# Mutations in an antibody Fv against SsrA-binding protein

The target is bacterial SsrA-binding protein: MNSKKQQGDGEKIVAANRKAFHDYFILERLEVGIALVGSEMRPCREGRVTLKDSYAEEIGGQLWLHDMHIGSNPFSNRMDHEPERKRRLLAHKSEIIKWGYKVRTSSMTIVPLKVYFKNGKVKVELGLAKGKAKYDKREALQKKDAKRDAERELGGRY

The starting Fv, numbered sequentially along each chain: VH: QVQLVQSGAEVKKPGASVKVSCKASGYTFTGDFINWVRQAPGQGLEWMGWIYPGEGFANYAQKVQGRVTMTADTSTSTAYMDLRSLRSDDTAVYYCARDERSDDDIGIDVWGQGTTVTVSS VL: DIVMTQTPLSLSVTPGQPASISCKSSQSLTLFDKKADLYWYLQKPGQPPQLLIYKVSNRFSGVPDRFSGSGSGTDFTLKISRVEAEDVGIYYCMQDFSSSLTFGQGTKVEIK

The predicted pose of the binder on its target:
């Protein structure tokens, strides 16, 4: 089946940035590592992670992930992490430089698309993303509103 | 008009597999997520996972991880949920549901009619 | 997973009287100052669920204004100002904060 896609063995999704697929055109993708602290591992295994409104940026040759939420770890209260702390991403220097240049010279942003376990390690897939034009988003929203109105009438509301 | 139309009822024996289909119409199939939610007789709603048909990647509930595969055929606008190694406690009505991601985060807004799967010896 | 706990699990209401359903999450559903990722669904007898309230307090299009949602953090409430016969069914809260969605146990609403 040409459209079947299955995750390979040893991959488990932790979180997906579902809203990003609505808000952006995703131009390129990059798998990176992420520097986590020990208290963050259990919340990641439990899927207590959200990527909504998170973003990455290049600063001084390093790639940083902002506003990713990793829930608190009740078994690690003294050594617990700040849920939205800035986290360093692990990528090849050439990739960091390339994407940093594109963000600085274009109206692009770097957004995390998903977080997953791969071979026992936490990985992040980043998207090099361009925001959808205001006109295009307005048209899409108008179509969705019309669909919702039709669906509600069929839903038998009284 | 957005519709999700599911395949018909199934009766299975323990250890078998079932594949439920969900045919979408009235919207851009590759632009929204499809969730699968089941409901055992007299019980509440249990989320099983979602798939993004535009990319073909899925996320599964921990309880069914390893036994479920969610796929999509973009040429027919059809999502599938394949549940393997069936047990009697998999007896339920299975729903597919569209997950609309807009600026307002509307979420799950359209549901299929449900597919009854009965697992008995 | 984030556990969603509803109370009460069952309600009998005289027509025209108010009803209130509580939903409590095992962790905060609020990210910074944004509305929490909390949703309400109604499942009428013999039907699939239908969306009532999204993002805590927003009525889905076509939902009567007698339905209202409120709350923040871990505590959320659905109110029906005047229960009508068509409101019978099972009400579910749902969290969409994490990528692994979870529902409350459901609250059955019946007319006395």
């Amino acid at each position: 089946m040409n459209s079947k896609k299955q995750q390979g063995d040893g991959e488990k999704i932790v979180a997906a940035n579902r809203k990003a697929f609505h808000d952006y055109f995703i131009l390129e993708r990059l798998e990176v590592g992420i520097a986590l602290v020990g208290s963050e591992m259990r919340p990641c295994r439990e899927g207590r992670v959200t990527l909504k409104d998170s973003y990455a940026e290049e600063i001084g040759g390093q790639l940083w992930l902002h506003d990713m939420h990793i829930g608190s770890n009740p078994f690690s209260n003294r050594m617990d992490h700040e849920p939205e702390r800035k986290r360093r991403l692990l990528a090849h220097k050439s990739e960091i430089i390339k994407w940093g240049y594109k963000v600085r010279t274009s109206s692009m942003t770097i957004v995390p698309l998903k977080v997953y376990f791969k071979n026992g390690k936490v990985k992040v897939e980043l998207g090099l993303a361009k925001g959808k034009a205001k006109y295009d988003k307005r048209e899409a929203l108008q179509k969705k509103d019309a669909k919702r109105d039709a669906e509600r009438e069929l839903g038998g509301r009284y | 008009q957005v519709q999700l139309v599911q395949s018909g009822a199934e009766v299975k024996k323990p250890g078998a597999s079932v594949k439920v289909s969900c045919k979408a119409s009235g919207y851009t199939f590759t632009g929204d997520f499809i969730n699968w939610v089941r409901q055992a007789p007299g019980q509440g709603l249990e989320w099983m996972g979602w798939i993004y048909p535009g990319e073909g990647f899925a996320n599964y509930a921990q309880k069914v991880q390893g036994r479920v595969t969610m796929t999509a055929d973009t040429s027919t606008s059809t999502a599938y949920m394949d549940l393997r190694s069936l047990r009697s406690d998999d007896t339920a009505v299975y729903y597919c549901a569209r997950d609309e991601r807009s600026d307002d985060d509307i979420g799950i807004d359209v549901w299929g009619q449900g597919t009854t799967v009965t697992v008995s010896s | 997973d984030i556990v969603m706990t509803q109370t009460p699990l069952s309600l009998s209401v005289t027509p025209g009287q108010p009803a209130s359903i509580s939903c409590k999450s095992s962790q905060s559903l609020t990210l910074f100052d944004k509305k929490a990722d909390l949703y309400w669904y109604l499942q009428k007898p013999g039907q699939p669920p239908q969306l009532l309230i999204y993002k805590v307090s927003n009525r889905f299009s076509g939902v009567p204004d007698r339905f209202s949602g409120s709350g923040s953090g871990t505590d959320f409430t659905l109110k029906i100002s005047r229960v009508e016969a068509e409101d019978v069914g099972i009400y579910y809260c749902m969290q969409d904060f994490s990528s692994s969605l979870t529902f409350g146990q459901g609250t059955k609403v019946e007319i006395k």

All structures and mutation effects described here come from computational prediction rather than measurement.

## Heavy F57Q

Heavy F57, in CDR-H2, rests against target F21. With glutamine in its place, the mutant ranks worse, and the parent sequence is kept. The mutant cannot be placed reliably on the target, but a polar amide is probably a poor substitute for a ring beside another aromatic residue.

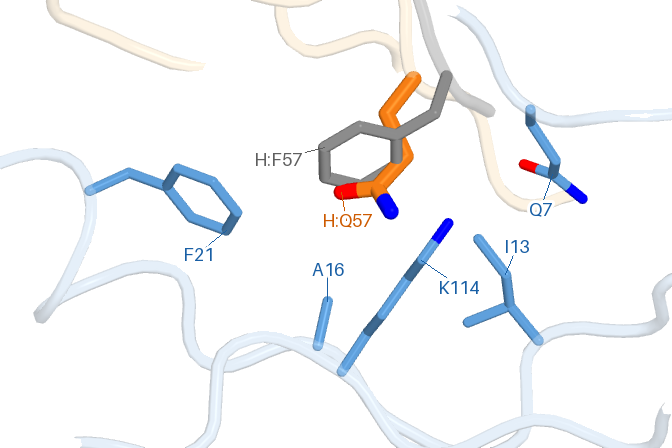
Heavy F57Q, with the old side chain in gray, the new one in orange, and target residues including I13, A16 and F21 in blue. Here and below, any dashes link polar atoms that lie close in one sampled model; the text counts only contacts that most of the models share.

## Heavy R101G and light F60L

Heavy R101 in CDR-H3 lies against target R18 and K19, despite sharing their positive charge. Light F60 in CDR-L2 has no consistent contact with the target. Replacing them with glycine and leucine has a negative predicted effect, so neither mutation is kept. No dependable pose emerges. Lost arginine packing may be responsible, though the two mutations cannot be separated.

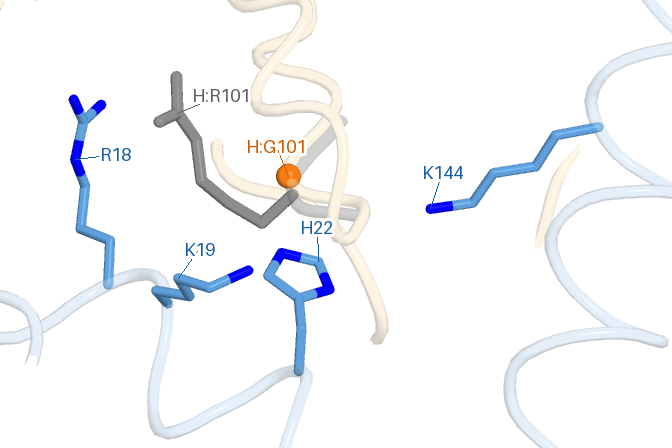
Heavy R101G beside target R18, K19 and H22.

## Light L31Y and S98N

This mutant puts tyrosine at light L31 in CDR-L1, which contacts target T50, K52 and H69, and asparagine at light S98 in CDR-L3, which only grazes target R18, G47 and V49. Computed binding goes up sharply, and the mutant becomes the parent sequence.

Light Y31 keeps the leucine's partners, while light N98 hydrogen-bonds to the backbone of target G47. The Fv shifts, bringing heavy F57 against target K114 and light F97 against target R48. A broader ring and a new hydrogen bond could both suit these target loops, but their separate contributions are unknown.

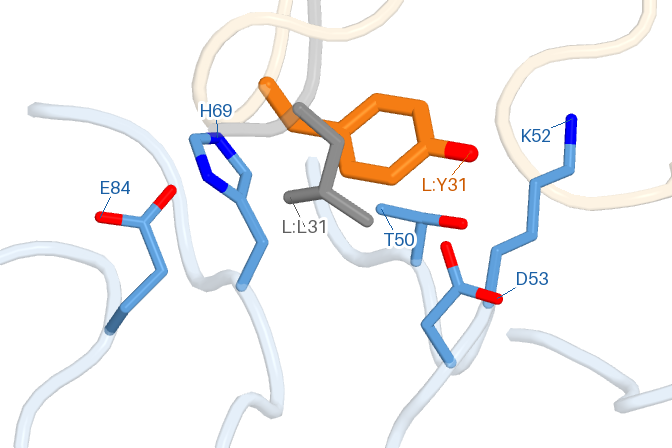
Light L31Y among target T50, K52 and H69.

## Heavy F33E and light D37Q

Heavy F33 in CDR-H1 leans on target R18, and light D37 in CDR-L1 forms a salt bridge with target K52. When they become glutamate and glutamine, the modelled interaction gets much weaker, and the parent sequence stays.

The mutant's pose is too uncertain to interpret. Glutamate might pair with arginine, but it gives up the flat surface of the ring, and neutral glutamine cannot form a salt bridge with lysine. Either loss could matter.

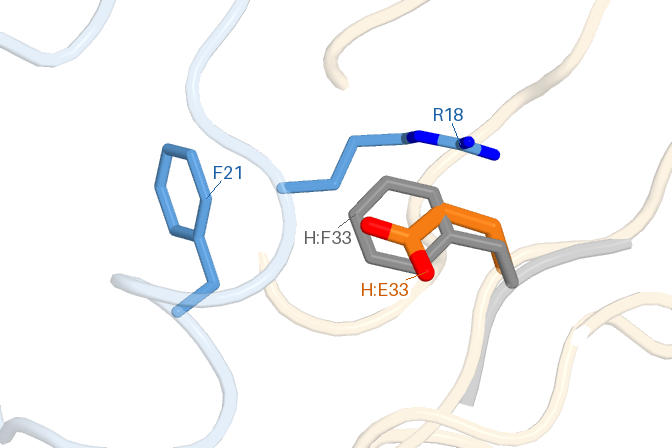
Heavy F33E near target R18 and F21, with the mutant laid onto the parent's pose.

## Heavy D105A

Alanine replaces heavy D105, a CDR-H3 residue that now forms a salt bridge with target K19. Computed binding is essentially unchanged, and the mutation is not carried forward. The pose shifts, and the alanine makes no lasting contact. The salt bridge may contribute little, as is common when charged groups are about as well satisfied by water.

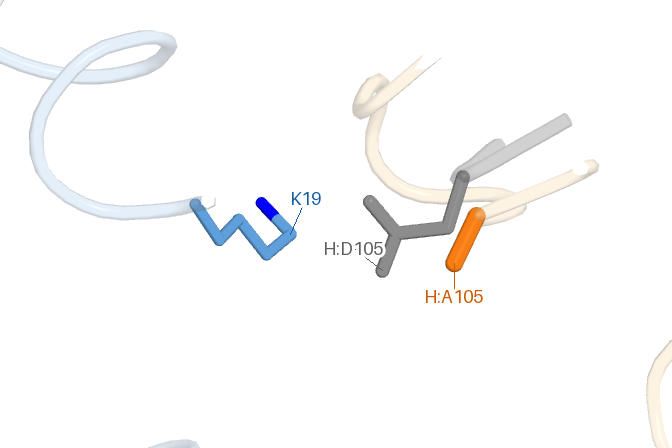
Heavy D105A beside target K19.

## Heavy D103G

Heavy D103, in the same loop, also pairs with target K19 but sits near the negative charge of target D23. The glycine mutant ranks about level with the parent sequence, which is retained. In the adjusted pose, glycine only brushes target K19. Removing an attraction and a repulsion together may leave little net effect.

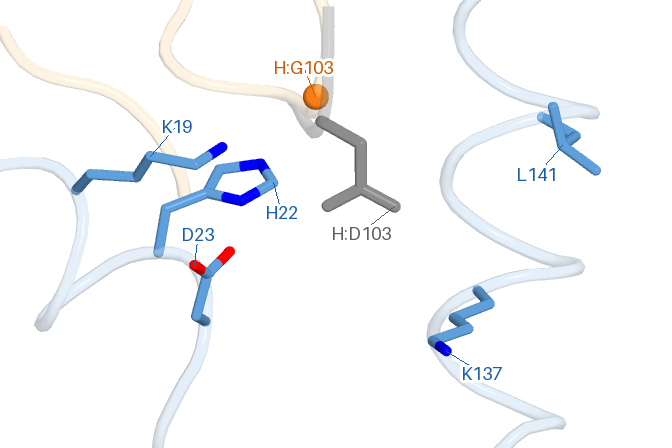
Heavy D103G near target K19, H22 and D23.

## Heavy Y52W and light Q27L

Heavy Y52 in CDR-H2 contacts target F21, and light Q27 in CDR-L1 lies along target R48. The predicted effect of substituting tryptophan and leucine is neutral, so the parent sequence stands. Each new residue keeps its predecessor's partner. Both sites may tolerate other side chains that preserve packing, although opposing effects could also cancel.

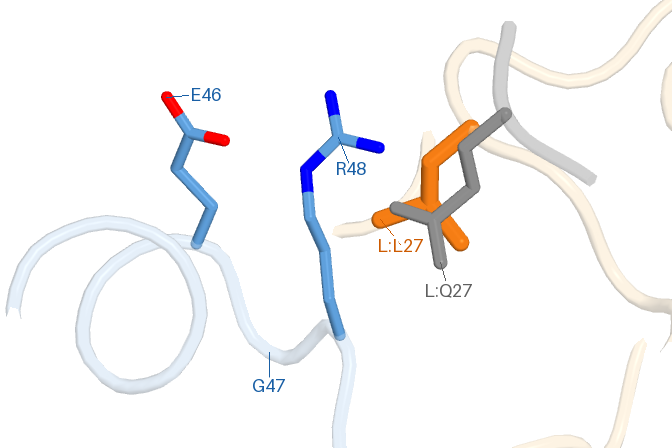
Light Q27L beside target E46, G47 and R48.

## Heavy E100Y and light F97L

Tyrosine replaces heavy E100, a CDR-H3 residue without a stable target contact. Leucine replaces light F97, which in CDR-L3 covers target R48, V49, T50 and H69 and makes a backbone hydrogen bond to T50. Computed binding goes down, and the pair is set aside.

As the Fv moves, heavy Y100 reaches target H22, but light L97 keeps only a faint contact with target T50. The lost aromatic packing is a plausible cause, though this mutant does not isolate it.

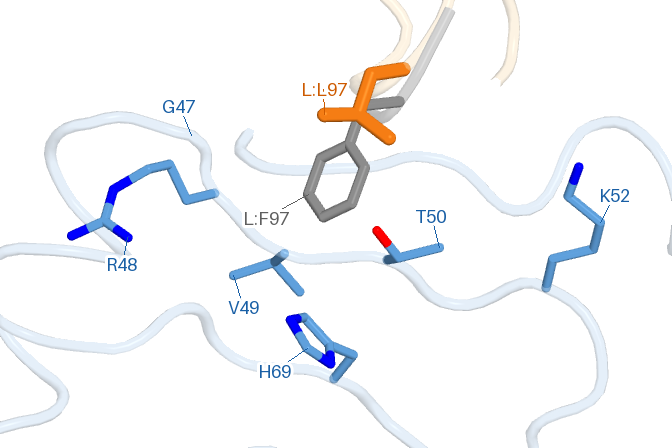
Light F97L facing target R48, V49, T50 and H69.

## Light F32R

Light F32 in CDR-L1 sits against two acidic target loop residues, D67 and E84, with a backbone hydrogen bond to the latter. Arginine here makes the modelled interaction stronger and enters the parent sequence.

In the shifted pose, light R32 forms a salt bridge with target D53 while still touching target E84. A long, positively charged side chain probably complements this acidic patch better than a neutral ring.

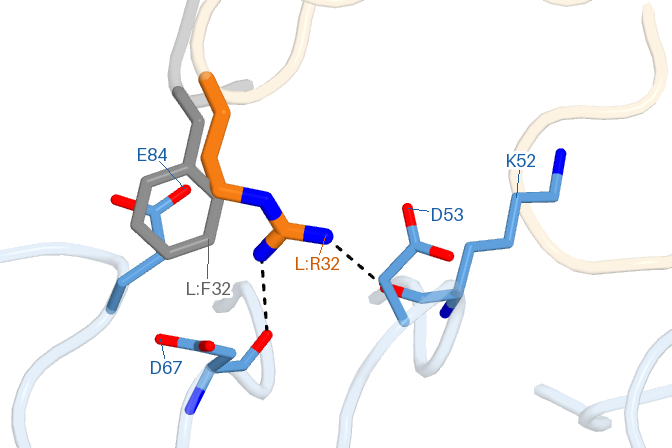
Light F32R among target D53, D67 and E84.

## Light F97K

Light F97 now lies across target R48, V49 and T50, retaining its backbone hydrogen bond. The lysine mutant ranks far worse, so phenylalanine stays.

Lysine scarcely reaches target T50, and the displaced Fv loses the contacts of light Y31, D37 and D96 with target K52. The ring seems to seat the light chain on this loop, a task ill suited to a flexible positive side chain near target R48 and K52.

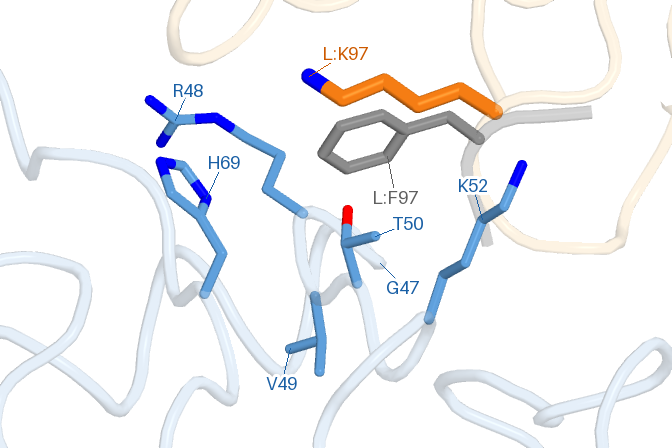
Light F97K near target R48, V49, T50 and K52.

## Heavy E100Y and S102G

In CDR-H3, heavy E100 only skims target K144, while heavy S102 makes a backbone hydrogen bond to target K19. Changing them to tyrosine and glycine has a positive predicted effect, and both join the parent sequence.

Each new residue makes only slight contact with target H22, but their neighbours rearrange. Heavy R101 now lies against target K19 and makes a backbone hydrogen bond to it, while heavy D103 leaves both target K19 and D23. The benefit may come from how the whole loop fits the target helix, and neither mutation can be credited alone.

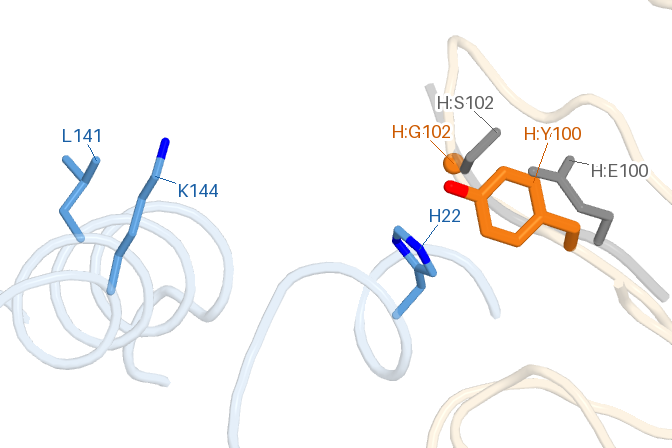
Heavy E100Y and S102G with target H22, L141 and K144.

## Heavy Y100V

Valine is next substituted for heavy Y100, which lightly touches target H22. The modelled interaction weakens, and tyrosine is retained.

Valine has no persistent target contact, and the backbone hydrogen bond to target K19 passes from heavy R101 to heavy G102. So slight a direct contact hardly explains the result; the branched valine may favor a different loop shape.

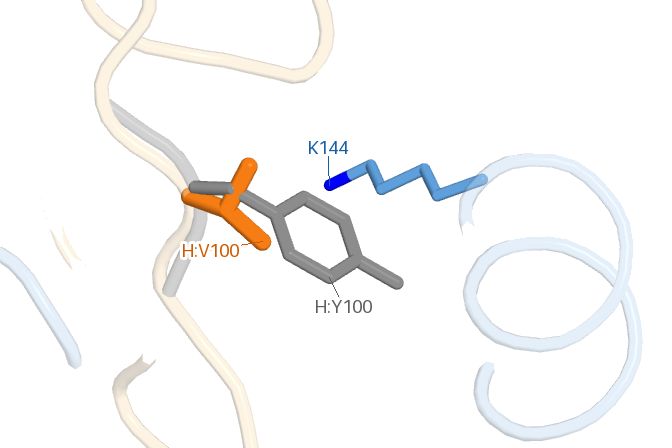
Heavy Y100V near target K144, with the parent laid onto the mutant's pose.

## Heavy D99W and light N98M

Heavy D99 in CDR-H3 forms a salt bridge with target R18, and light N98 hydrogen-bonds to the backbone of target G47. With tryptophan and methionine in these positions, computed binding falls steeply, and neither is adopted.

Heavy W99 rests on target R18 and light M98 on target R48, V49 and H69. Both polar interactions are gone, however, and heavy F33, W50 and Y52 lose contacts with the target helix. Added bulk apparently cannot replace well-placed polar groups, though either mutation could dominate.

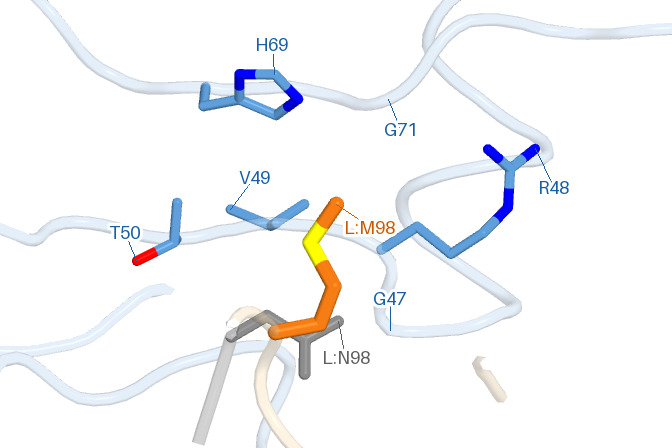
Light N98M near target G47, R48, V49 and H69, with the parent laid onto the mutant's pose.

## Light F97K

Lysine is tried again at light F97, which still spans target R48, V49 and T50 in the updated parent sequence. The predicted effect is negative, and the mutation is dropped. Only a marginal contact with target T50 remains at this position. Light N98 gains a hydrogen bond to that threonine, which seems insufficient to make up for the ring.

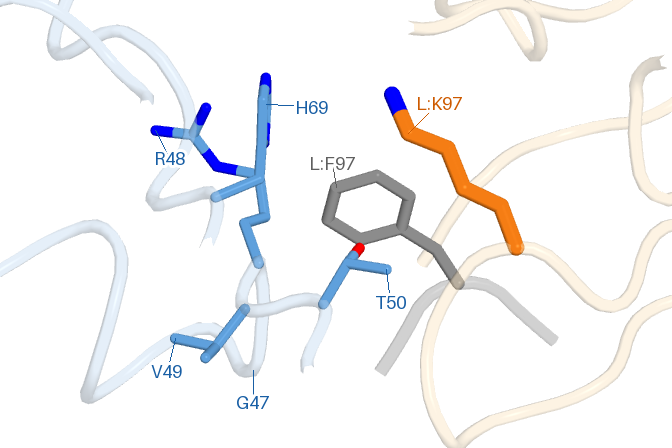
Light F97K beside target R48, V49 and T50.

## Heavy G31S and light F97K

Here the same lysine mutation at light F97, opposite target R48 to T50, is combined with serine at heavy G31, a CDR-H1 residue that just reaches target H22 and K132. The mutant ranks worse, leaving the parent sequence unchanged.

Serine finds no regular partner, and lysine again only grazes target T50. Light F97K alone could account for the outcome, and the serine shows no sign of compensating.

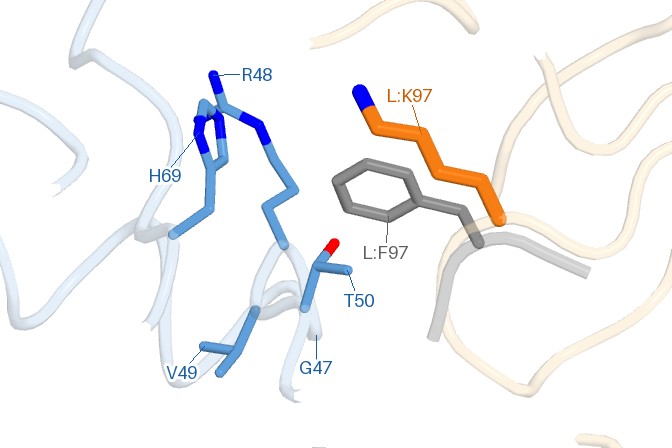
Light F97K in the double mutant, with target R48, V49, T50 and H69.

## The resulting sequence

The best design carries light L31Y, F32R and S98N with heavy E100Y and S102G. It ranks far better than the start, and its interface is predicted with confidence.

Its sequence: VH: QVQLVQSGAEVKKPGASVKVSCKASGYTFTGDFINWVRQAPGQGLEWMGWIYPGEGFANYAQKVQGRVTMTADTSTSTAYMDLRSLRSDDTAVYYCARDYRGDDDIGIDVWGQGTTVTVSS VL: DIVMTQTPLSLSVTPGQPASISCKSSQSLTYRDKKADLYWYLQKPGQPPQLLIYKVSNRFSGVPDRFSGSGSGTDFTLKISRVEAEDVGIYYCMQDFNSSLTFGQGTKVEIK

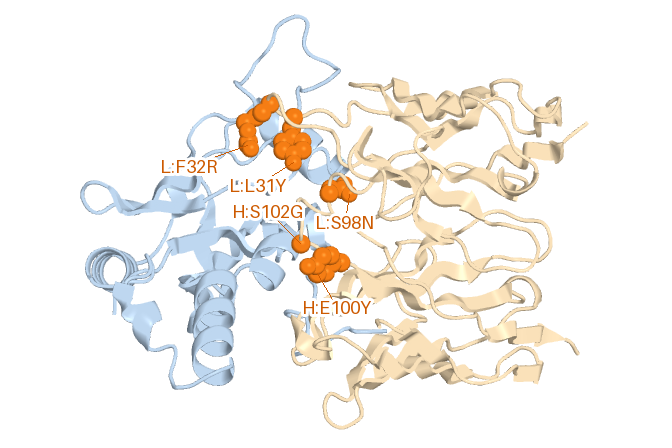
The final complex, with the target in pale blue, the Fv in pale orange and side chains that differ from the start as orange spheres.

## What this target wants from a binder

Around the target helix bearing R18 and F21, the predictions favor aromatic surfaces supported by acidic partners. Heavy F33, W50, Y52 and F57 supply the rings, while heavy D99 and light D96 pair with target R18. Heavy Y100 with G102 appears to help heavy R101 settle against this helix. Several of these roles rest on modelled contacts or paired mutations alone.

Along the target loop from G47 to D53, the predictions favor phenylalanine at light 97, the best-supported preference in the series. They also favor tyrosine at light 31 together with a hydrogen-bonding asparagine at light 98. Charges are best matched locally, with light D37 facing target K52, and light R32 and K34 facing target D53.

Changes to avoid are polar or charged replacements for the rings at heavy 57 and light 97, valine at heavy 100, and the paired exchange of heavy D99 and light N98 for bulky hydrophobic residues. By contrast, the salt bridge from either heavy D103 or D105 can be removed with little change in predicted binding.